The starting design is a helical minibinder of 72 residues, modelled with its second and third helices against a DUF5519 family protein from Gammaproteobacteria. Every structure and outcome here is computed, and none is measured.

Target sequence, possibly a single domain: MAKLRKKLITELEKISGVDIHLWRPDRDFMVIDYKGKEIAHFHGNNEIDIRLSPEFVKKEGLVQAPNRIGHLNRKNGGTWLVCRFTRESHLAEVKRLVNVAIELR

Starting binder: MLSPEELLREGRRRVRTASPEELEAVMDWFLAEADLVYEYGEVDDEFEASAMEIAERLDDRIAEAYGIRYFA

Here is the predicted structure of the unmutated complex.
Amino acid sequence: MAKLRKKLITELEKISGVDIHLWRPDRDFMVIDYKGKEIAHFHGNNEIDIRLSPEFVKKEGLVQAPNRIGHLNRKNGGTWLVCRFTRESHLAEVKRLVNVAIELR
Amino acid sequence: MLSPEELLREGRRRVRTASPEELEAVMDWFLAEADLVYEYGEVDDEFEASAMEIAERLDDRIAEAYGIRYFA
């Protein structure tokens, strides 16, 4: 599944102002910045945490409707949504949520 | 750390044998072990394709257990 993350990174890097880099060279922890501010980060090859707002999460029902995005973090106590992606068809929704995170900055 | 072959074998077994209640734990386990294999193991296109197939089967079984799919 490293190819799924690589494909997602390739698509996200096309967005103007987005920078994706390792936080530390000794850990597989990739951070996604928009104009110098962190908007998302990966945990391994199949999880991305996306910085949203409580208002957006509530409006979309993401916390209360786990079937809309893979493995939603019901313990999300703030602005971060935990998304698991395990197939190519998941990548479109991840990209949509990252664009929302950009809009909220 | 499991070898690539051991991980695929155990992953295929758990996809087949896990109860609905175990599936999320199995998925978490499989993805974590696959990350270690990618980081420290020798992997090729065959491993990637097989690992993807296992993860897709786990995702299908999880969706079936909930009676819905996570991504439309």

From helix 2, Glu24 and Asp28 form salt bridges with target Arg84, Met27 and Leu31 pack beside them, and Asp35 hydrogen-bonds to target Asn45. The binder's Tyr38, Asp45, Glu48, Met52 and Ala55 gather around the target's N-terminus. Further along helix 3, Asp59 and Asp60 pair with target Arg87, and Phe71 in the tail reaches target His90 and Glu93.

Each design makes two edits to the parent sequence, the best one so far. Edits are carried forward only when the prediction improves.

## Design 1

Glutamine in place of Glu48, with arginine in place of Ile68, is predicted to be strongly unfavorable. No reliable pose emerges. Ile68 has no steady contact, but Glu48 hydrogen-bonds to the backbone of target Ala2 and Lys3. A neutral amide may hold those backbone NH groups less well than a carboxylate, though the arginine could also contribute.

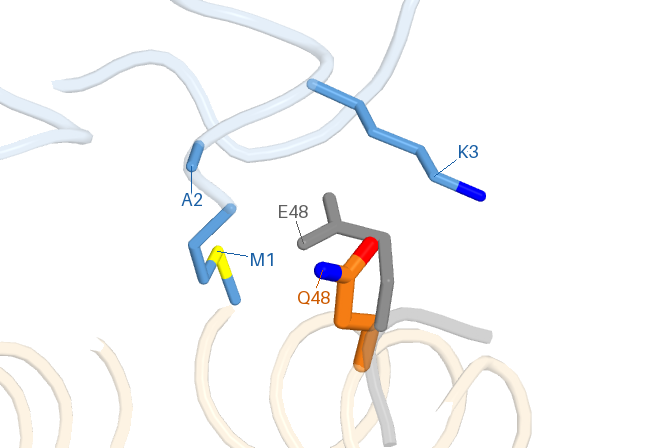
Glutamine in place of Glu48 beside target Met1, Ala2 and Lys3, with the old side chain gray, the new one orange and target residues blue. Each close-up shows one of several predicted models, with close polar atoms joined by dashes; the text goes by what most predictions agree on, which may be fewer bonds.

## Design 2

If glutamine is introduced in place of Met52 and leucine in place of Phe71, the predicted verdict is improvement. Gln52 keeps methionine's packing against target Met1 and Leu4 and adds a hydrogen bond to the Thr86 backbone. Leu71 gives up phenylalanine's contacts, while the binder's Glu56 gains a salt bridge with target Arg87. The new polar contacts plausibly explain the gain, although neither edit is tested alone. Both enter the parent sequence.

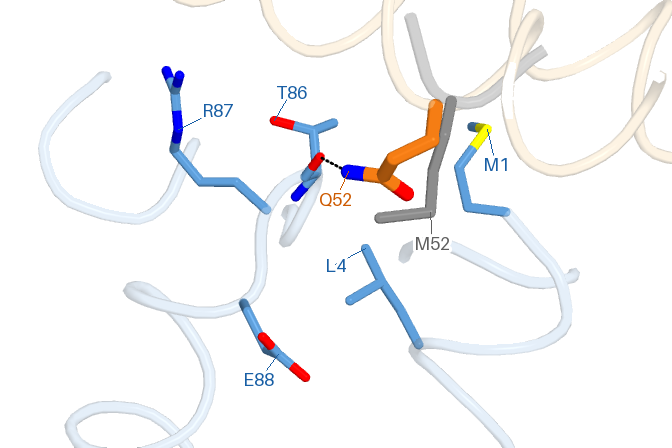
Glutamine in place of Met52, with target Met1, Leu4, Thr86 and Arg87.

## Design 3

Judged against the parent sequence, asparagine in place of Asp35 and valine in place of Ala51 confer greatly diminished predicted binding. The model cannot place the binder with confidence. Asp35 hydrogen-bonds to both side chain and backbone of target Asn45, which may call for a charged acceptor. Alternatively, valine may crowd target Met1, which Ala51 only grazes.

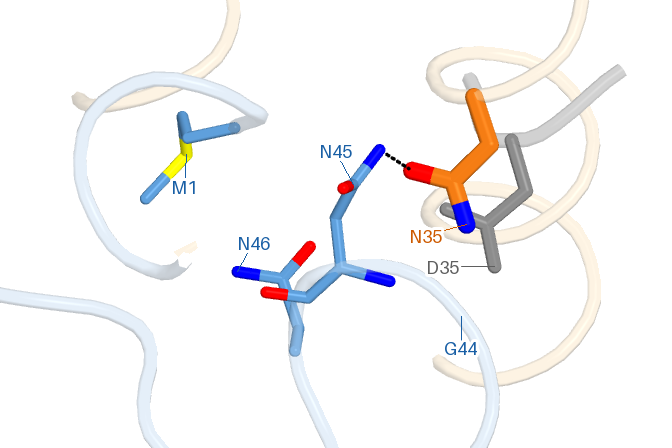
Asparagine in place of Asp35, with target Gly44, Asn45 and Asn46.

## Design 4

According to the prediction, the variant with tryptophan in place of Glu24 and lysine in place of Tyr38 binds far worse than the parent sequence. Trp24 trades a salt bridge with target Arg84 for packing against Ala65, Arg68 and Arg84. Lys38 still touches target Ala2 but loses Met1. The binder shifts and its Asp45 parts from target Lys3. New contacts, including binder Asp28 with target Arg68, apparently cannot compensate.

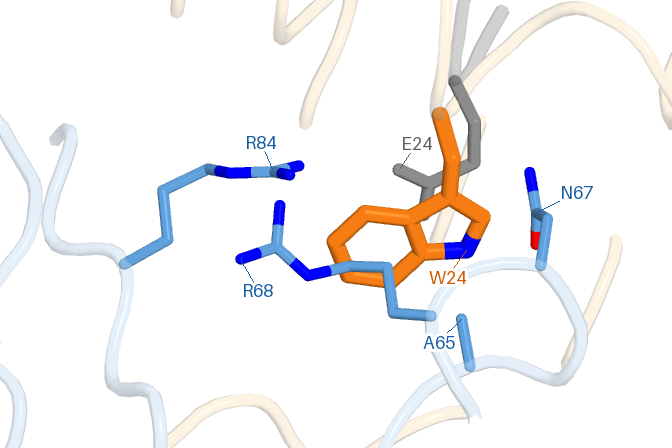
Tryptophan in place of Glu24, with target Ala65, Arg68 and Arg84.

## Design 5

It seems from the model that the variant with phenylalanine in place of Glu56 and tryptophan in place of Asp60 binds much less strongly. Its pose is uncertain. Both acids form salt bridges with target Arg87 in the parent sequence, and bulky, uncharged rings are probably poor substitutes around that positive side chain.

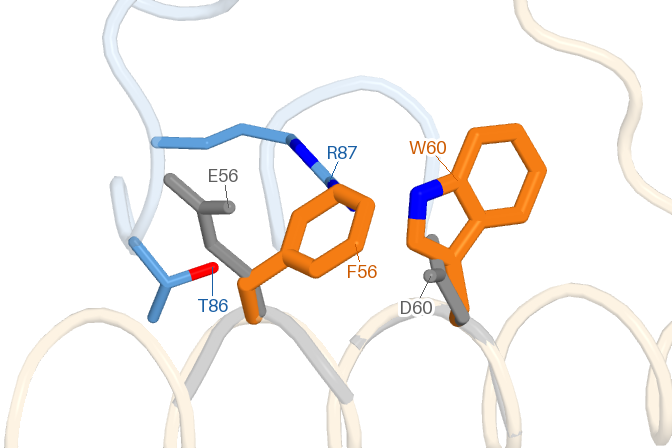
Phenylalanine in place of Glu56 and tryptophan in place of Asp60, laid onto the parent's pose near target Thr86 and Arg87.

## Design 6

Proline in place of Glu24, with alanine in place of Glu56, is computed to be unfavorable. Pro24 rests against target Pro66 and Asn67 instead of pairing with Arg84. Ala56 still touches target Arg87 and hydrogen-bonds to it through the backbone, but offers no charge. The pose shifts, taking the binder's Met27 and Leu31 off target Thr86. The lost salt bridges are a likely cause.

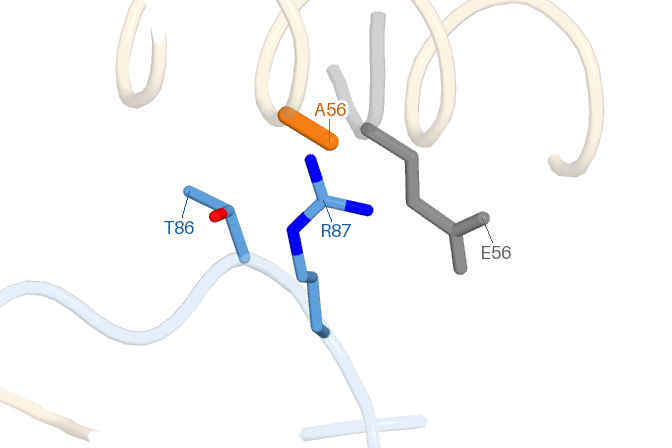
Alanine in place of Glu56, with target Thr86 and Arg87.

## Design 7

With glutamine in place of Tyr38 and glutamate in place of Asp59, the expected verdict for binding is impairment. Gln38 only brushes target Met1 and Ala2, where the ring packs well. The longer Glu59 leaves target Arg87 for Arg84, Thr86 and His90, and the binder's Asp28 and Glu56 lose their salt bridges. Keeping a charge, it appears, need not keep its partner.

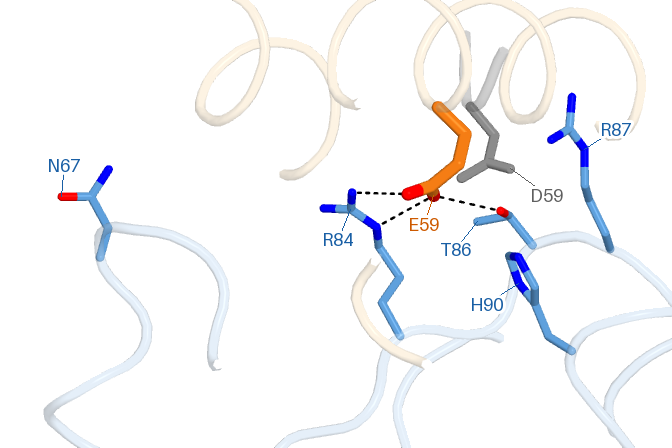
Glutamate in place of Asp59, with target Arg84, Thr86, Arg87 and His90.

## Design 8

Tyrosine in place of Glu48 and glutamate in place of Gln52 sharply diminish predicted binding, leaving no dependable pose. Tyrosine removes the carboxylate that meets the backbone of target Ala2 and Lys3. Glutamate matches glutamine's shape but cannot donate a hydrogen bond, which would matter if Gln52's partner is the carbonyl of target Thr86.

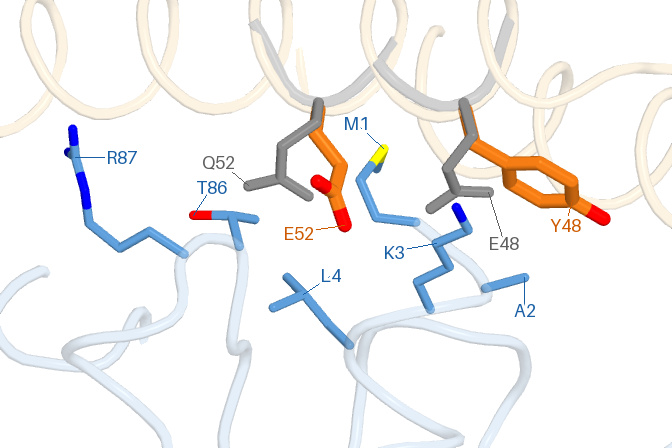
Tyrosine in place of Glu48 and glutamate in place of Gln52, laid onto the parent's pose near target Met1 to Leu4 and Thr86.

## Design 9

The prediction has the variant with threonine in place of Asp35 and tyrosine in place of Gln52 binding far worse than the parent sequence. No convincing complex forms. Threonine lacks the carboxylate that engages target Asn45. Tyrosine may be too bulky for the space by target Met1, Leu4 and Thr86, which accommodates flexible methionine or glutamine.

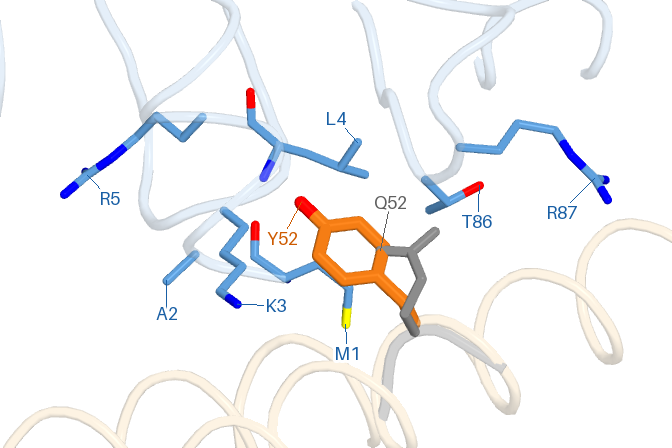
Tyrosine in place of Gln52, laid onto the parent's pose near target Met1, Leu4 and Thr86.

## Design 10

The variant with arginine in place of Glu48 and methionine in place of Ala63 seems, as modelled, to bind much less strongly. The binder has no settled position. Ala63 hardly reaches target Asn67, so suspicion falls mainly on Arg48, which brings positive charge to the target's N-terminus and Lys3 and cannot accept glutamate's hydrogen bonds.

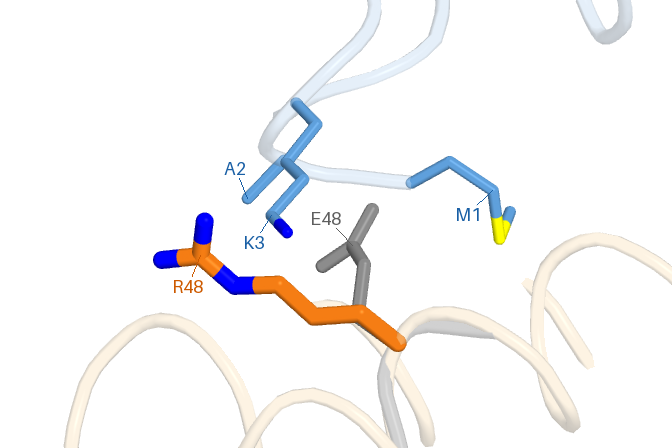
Arginine in place of Glu48, laid onto the parent's pose near target Met1, Ala2 and Lys3.

## Design 11

Serine in place of Val15, with phenylalanine in place of Tyr66, is predicted to be favorable. Position 15 makes no steady contact before or after, and Phe66 loses tyrosine's packing on target Pro66. The pose shifts: binder Glu24 now packs against target Pro66 and binder Asp28 against Arg68, though binder Arg69 comes near the like-charged Arg87. The edited residues' own contacts do not explain the gain, which may come from this reseating. Both edits join the parent sequence.

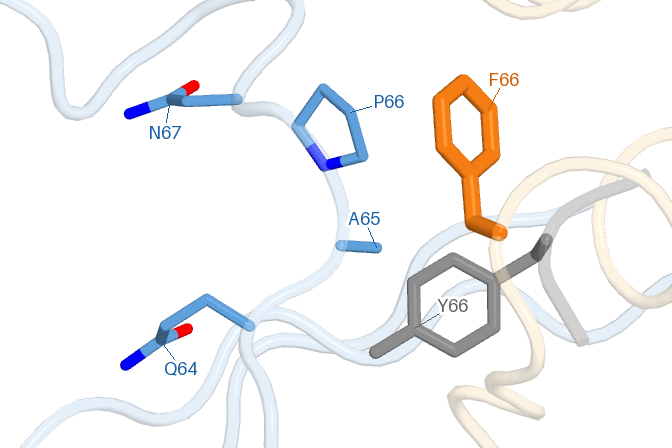
Phenylalanine in place of Tyr66, with target Gln64, Ala65, Pro66 and Asn67.

## Design 12

If lysine is introduced in place of Leu31 and histidine in place of Gln52, the computed verdict is severe impairment. No trustworthy pose is found. Leu31 packs against target Asn46 and Arg84, so lysine would put positive charge beside an arginine. Histidine's rigid ring may also miss glutamine's hydrogen bond to the target Thr86 backbone.

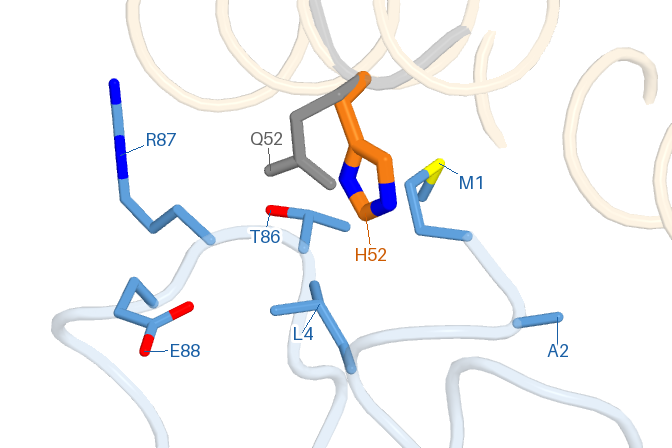
Histidine in place of Gln52, laid onto the parent's pose near target Met1, Leu4 and Thr86.

## Design 13

Against the parent sequence, methionine in place of Glu24 and tyrosine in place of Leu71 confer diminished predicted binding. Met24 loses the salt bridge and only skims target Arg84. In the current parent, Leu71 nestles among target Cys83, Phe85, His90, Glu93 and Val94. Tyr71 loses Cys83 and Phe85, suggesting that the larger, more polar side chain fits this partly hydrophobic patch less well.

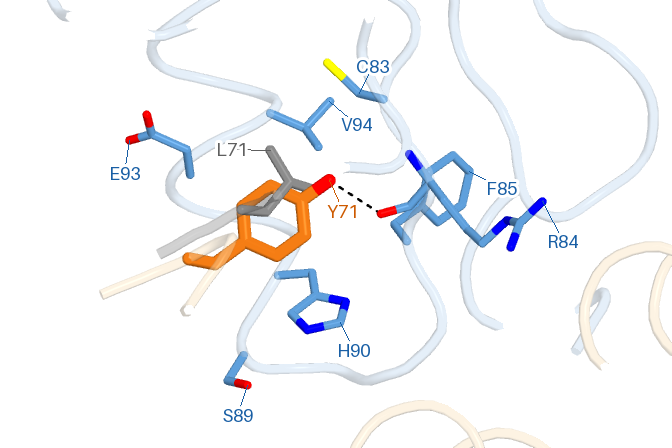
Tyrosine in place of Leu71, with target Cys83, Phe85, His90, Glu93 and Val94.

## Design 14

According to the prediction, the variant with alanine in place of Asp28 and glutamine in place of Glu48 binds worse than the parent sequence. Ala28 loses the salt bridge that aspartate now makes with target Arg68. Gln48 still packs against target Lys3 but loses Met1 and the backbone hydrogen bonds. This supports the reading from design 1 that an amide cannot do the carboxylate's job.

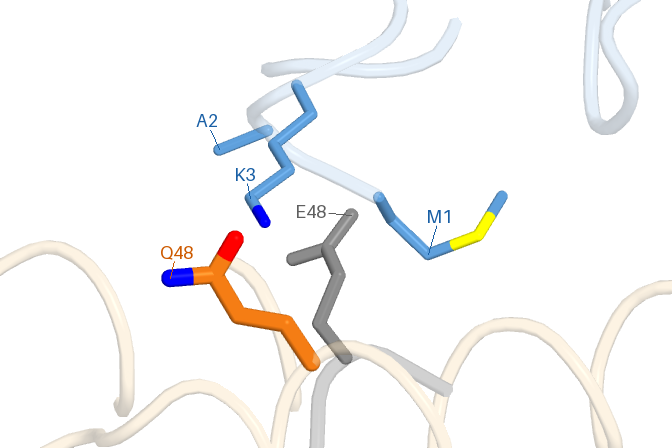
Glutamine in place of Glu48, with target Met1, Ala2 and Lys3.

## Design 15

With isoleucine in place of Met27 and aspartate in place of Gln52, the variant appears in the model to bind much less strongly. Its placement is unresolved. Branched isoleucine may not lie along target Arg84 and Thr86 as methionine does. Aspartate is shorter than glutamine and has no donor for the Thr86 backbone.

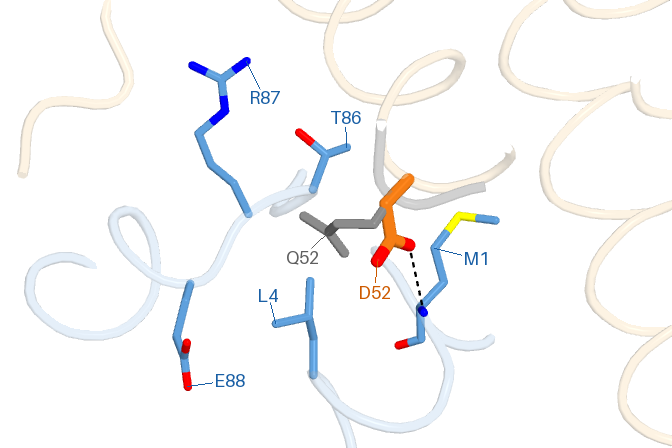
Aspartate in place of Gln52, with target Met1, Leu4 and Thr86.

## Design 16

Asparagine in place of Ala55, with lysine in place of Glu56, is expected to be highly unfavorable. The model settles on no pose. Ala55 sits against target Met1 and Thr86, perhaps with little room to grow, while lysine replaces an attraction to target Arg87 with likely repulsion.

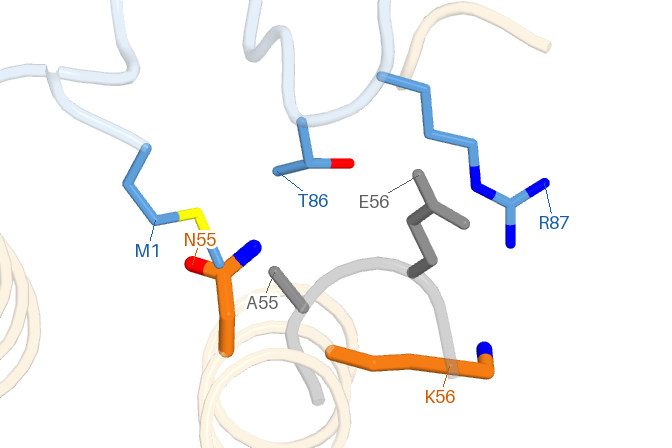
Asparagine in place of Ala55 and lysine in place of Glu56, with target Met1, Thr86 and Arg87.

## Design 17

If proline is introduced in place of Glu48 and arginine in place of Ala72, the predicted verdict is a large impairment. Pro48 keeps only the packing against target Lys3, and binder Asp45 loses its salt bridge to that lysine. Besides removing glutamate's hydrogen bonds, proline may distort helix 3. Arg72, like alanine, makes only glancing contact.

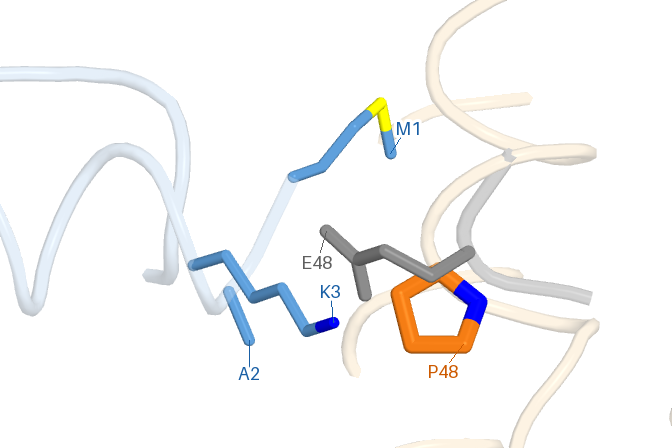
Proline in place of Glu48, with target Met1, Ala2 and Lys3.

## Design 18

Tyrosine in place of Asp35 and arginine in place of Asp60 greatly diminish predicted binding, and no credible pose remains. In the parent sequence, Asp35 pairs with target Arg68 as well as hydrogen-bonding to Asn45, a combination tyrosine is unlikely to reproduce. Arg60 would probably repel target Arg87, the aspartate's partner.

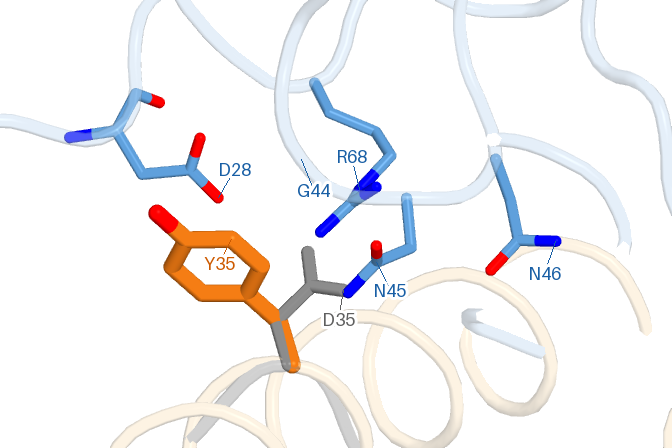
Tyrosine in place of Asp35, laid onto the parent's pose near target Gly44, Asn45, Asn46 and Arg68.

## What the target wants

The best overall is design 11, carrying Ser15, Gln52, Phe66 and Leu71. Its interface is modelled with confidence, and it is predicted to bind far better than the starting design.

Final binder: MLSPEELLREGRRRSRTASPEELEAVMDWFLAEADLVYEYGEVDDEFEASAQEIAERLDDRIAEAFGIRYLA

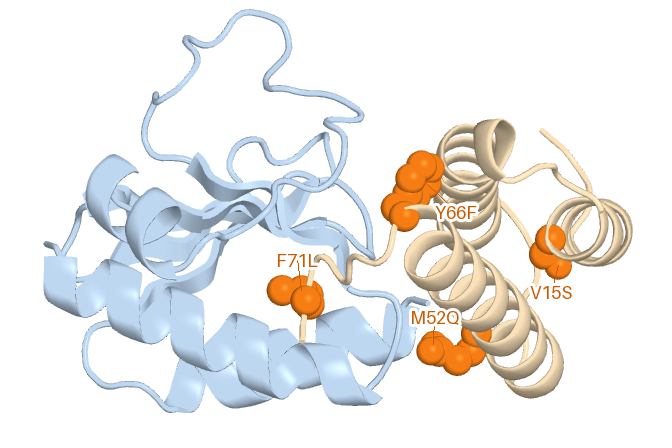
The final complex, with the target pale blue, the binder pale orange and side chains that differ from the start as orange spheres.

Because the edits come in pairs, preferences at single positions remain inferences. The predictions chiefly favor an acidic binder face: Glu24 for target Arg84, Asp28 and Asp35 for Arg68, Asp45 for Lys3, and Glu56, Asp59 and Asp60 for Arg87. Carboxylates at binder positions 35 and 48 look especially valuable because they also grip the target's backbone, and every design replacing either fares worse.

Around target Met1, the predictions favor aromatic Tyr38, small Ala55 and a flexible, neutral Gln52 that can hydrogen-bond to the Thr86 backbone. The binder's Met27 and Leu31 supply nonpolar packing along target Arg84, and Leu71 suits the patch around target Phe85 and Val94.

They disfavor neutralizing or reversing the interface acids, lengthening Asp59, placing rings or acids at position 52, and putting proline or added positive charge on the contacting helix faces.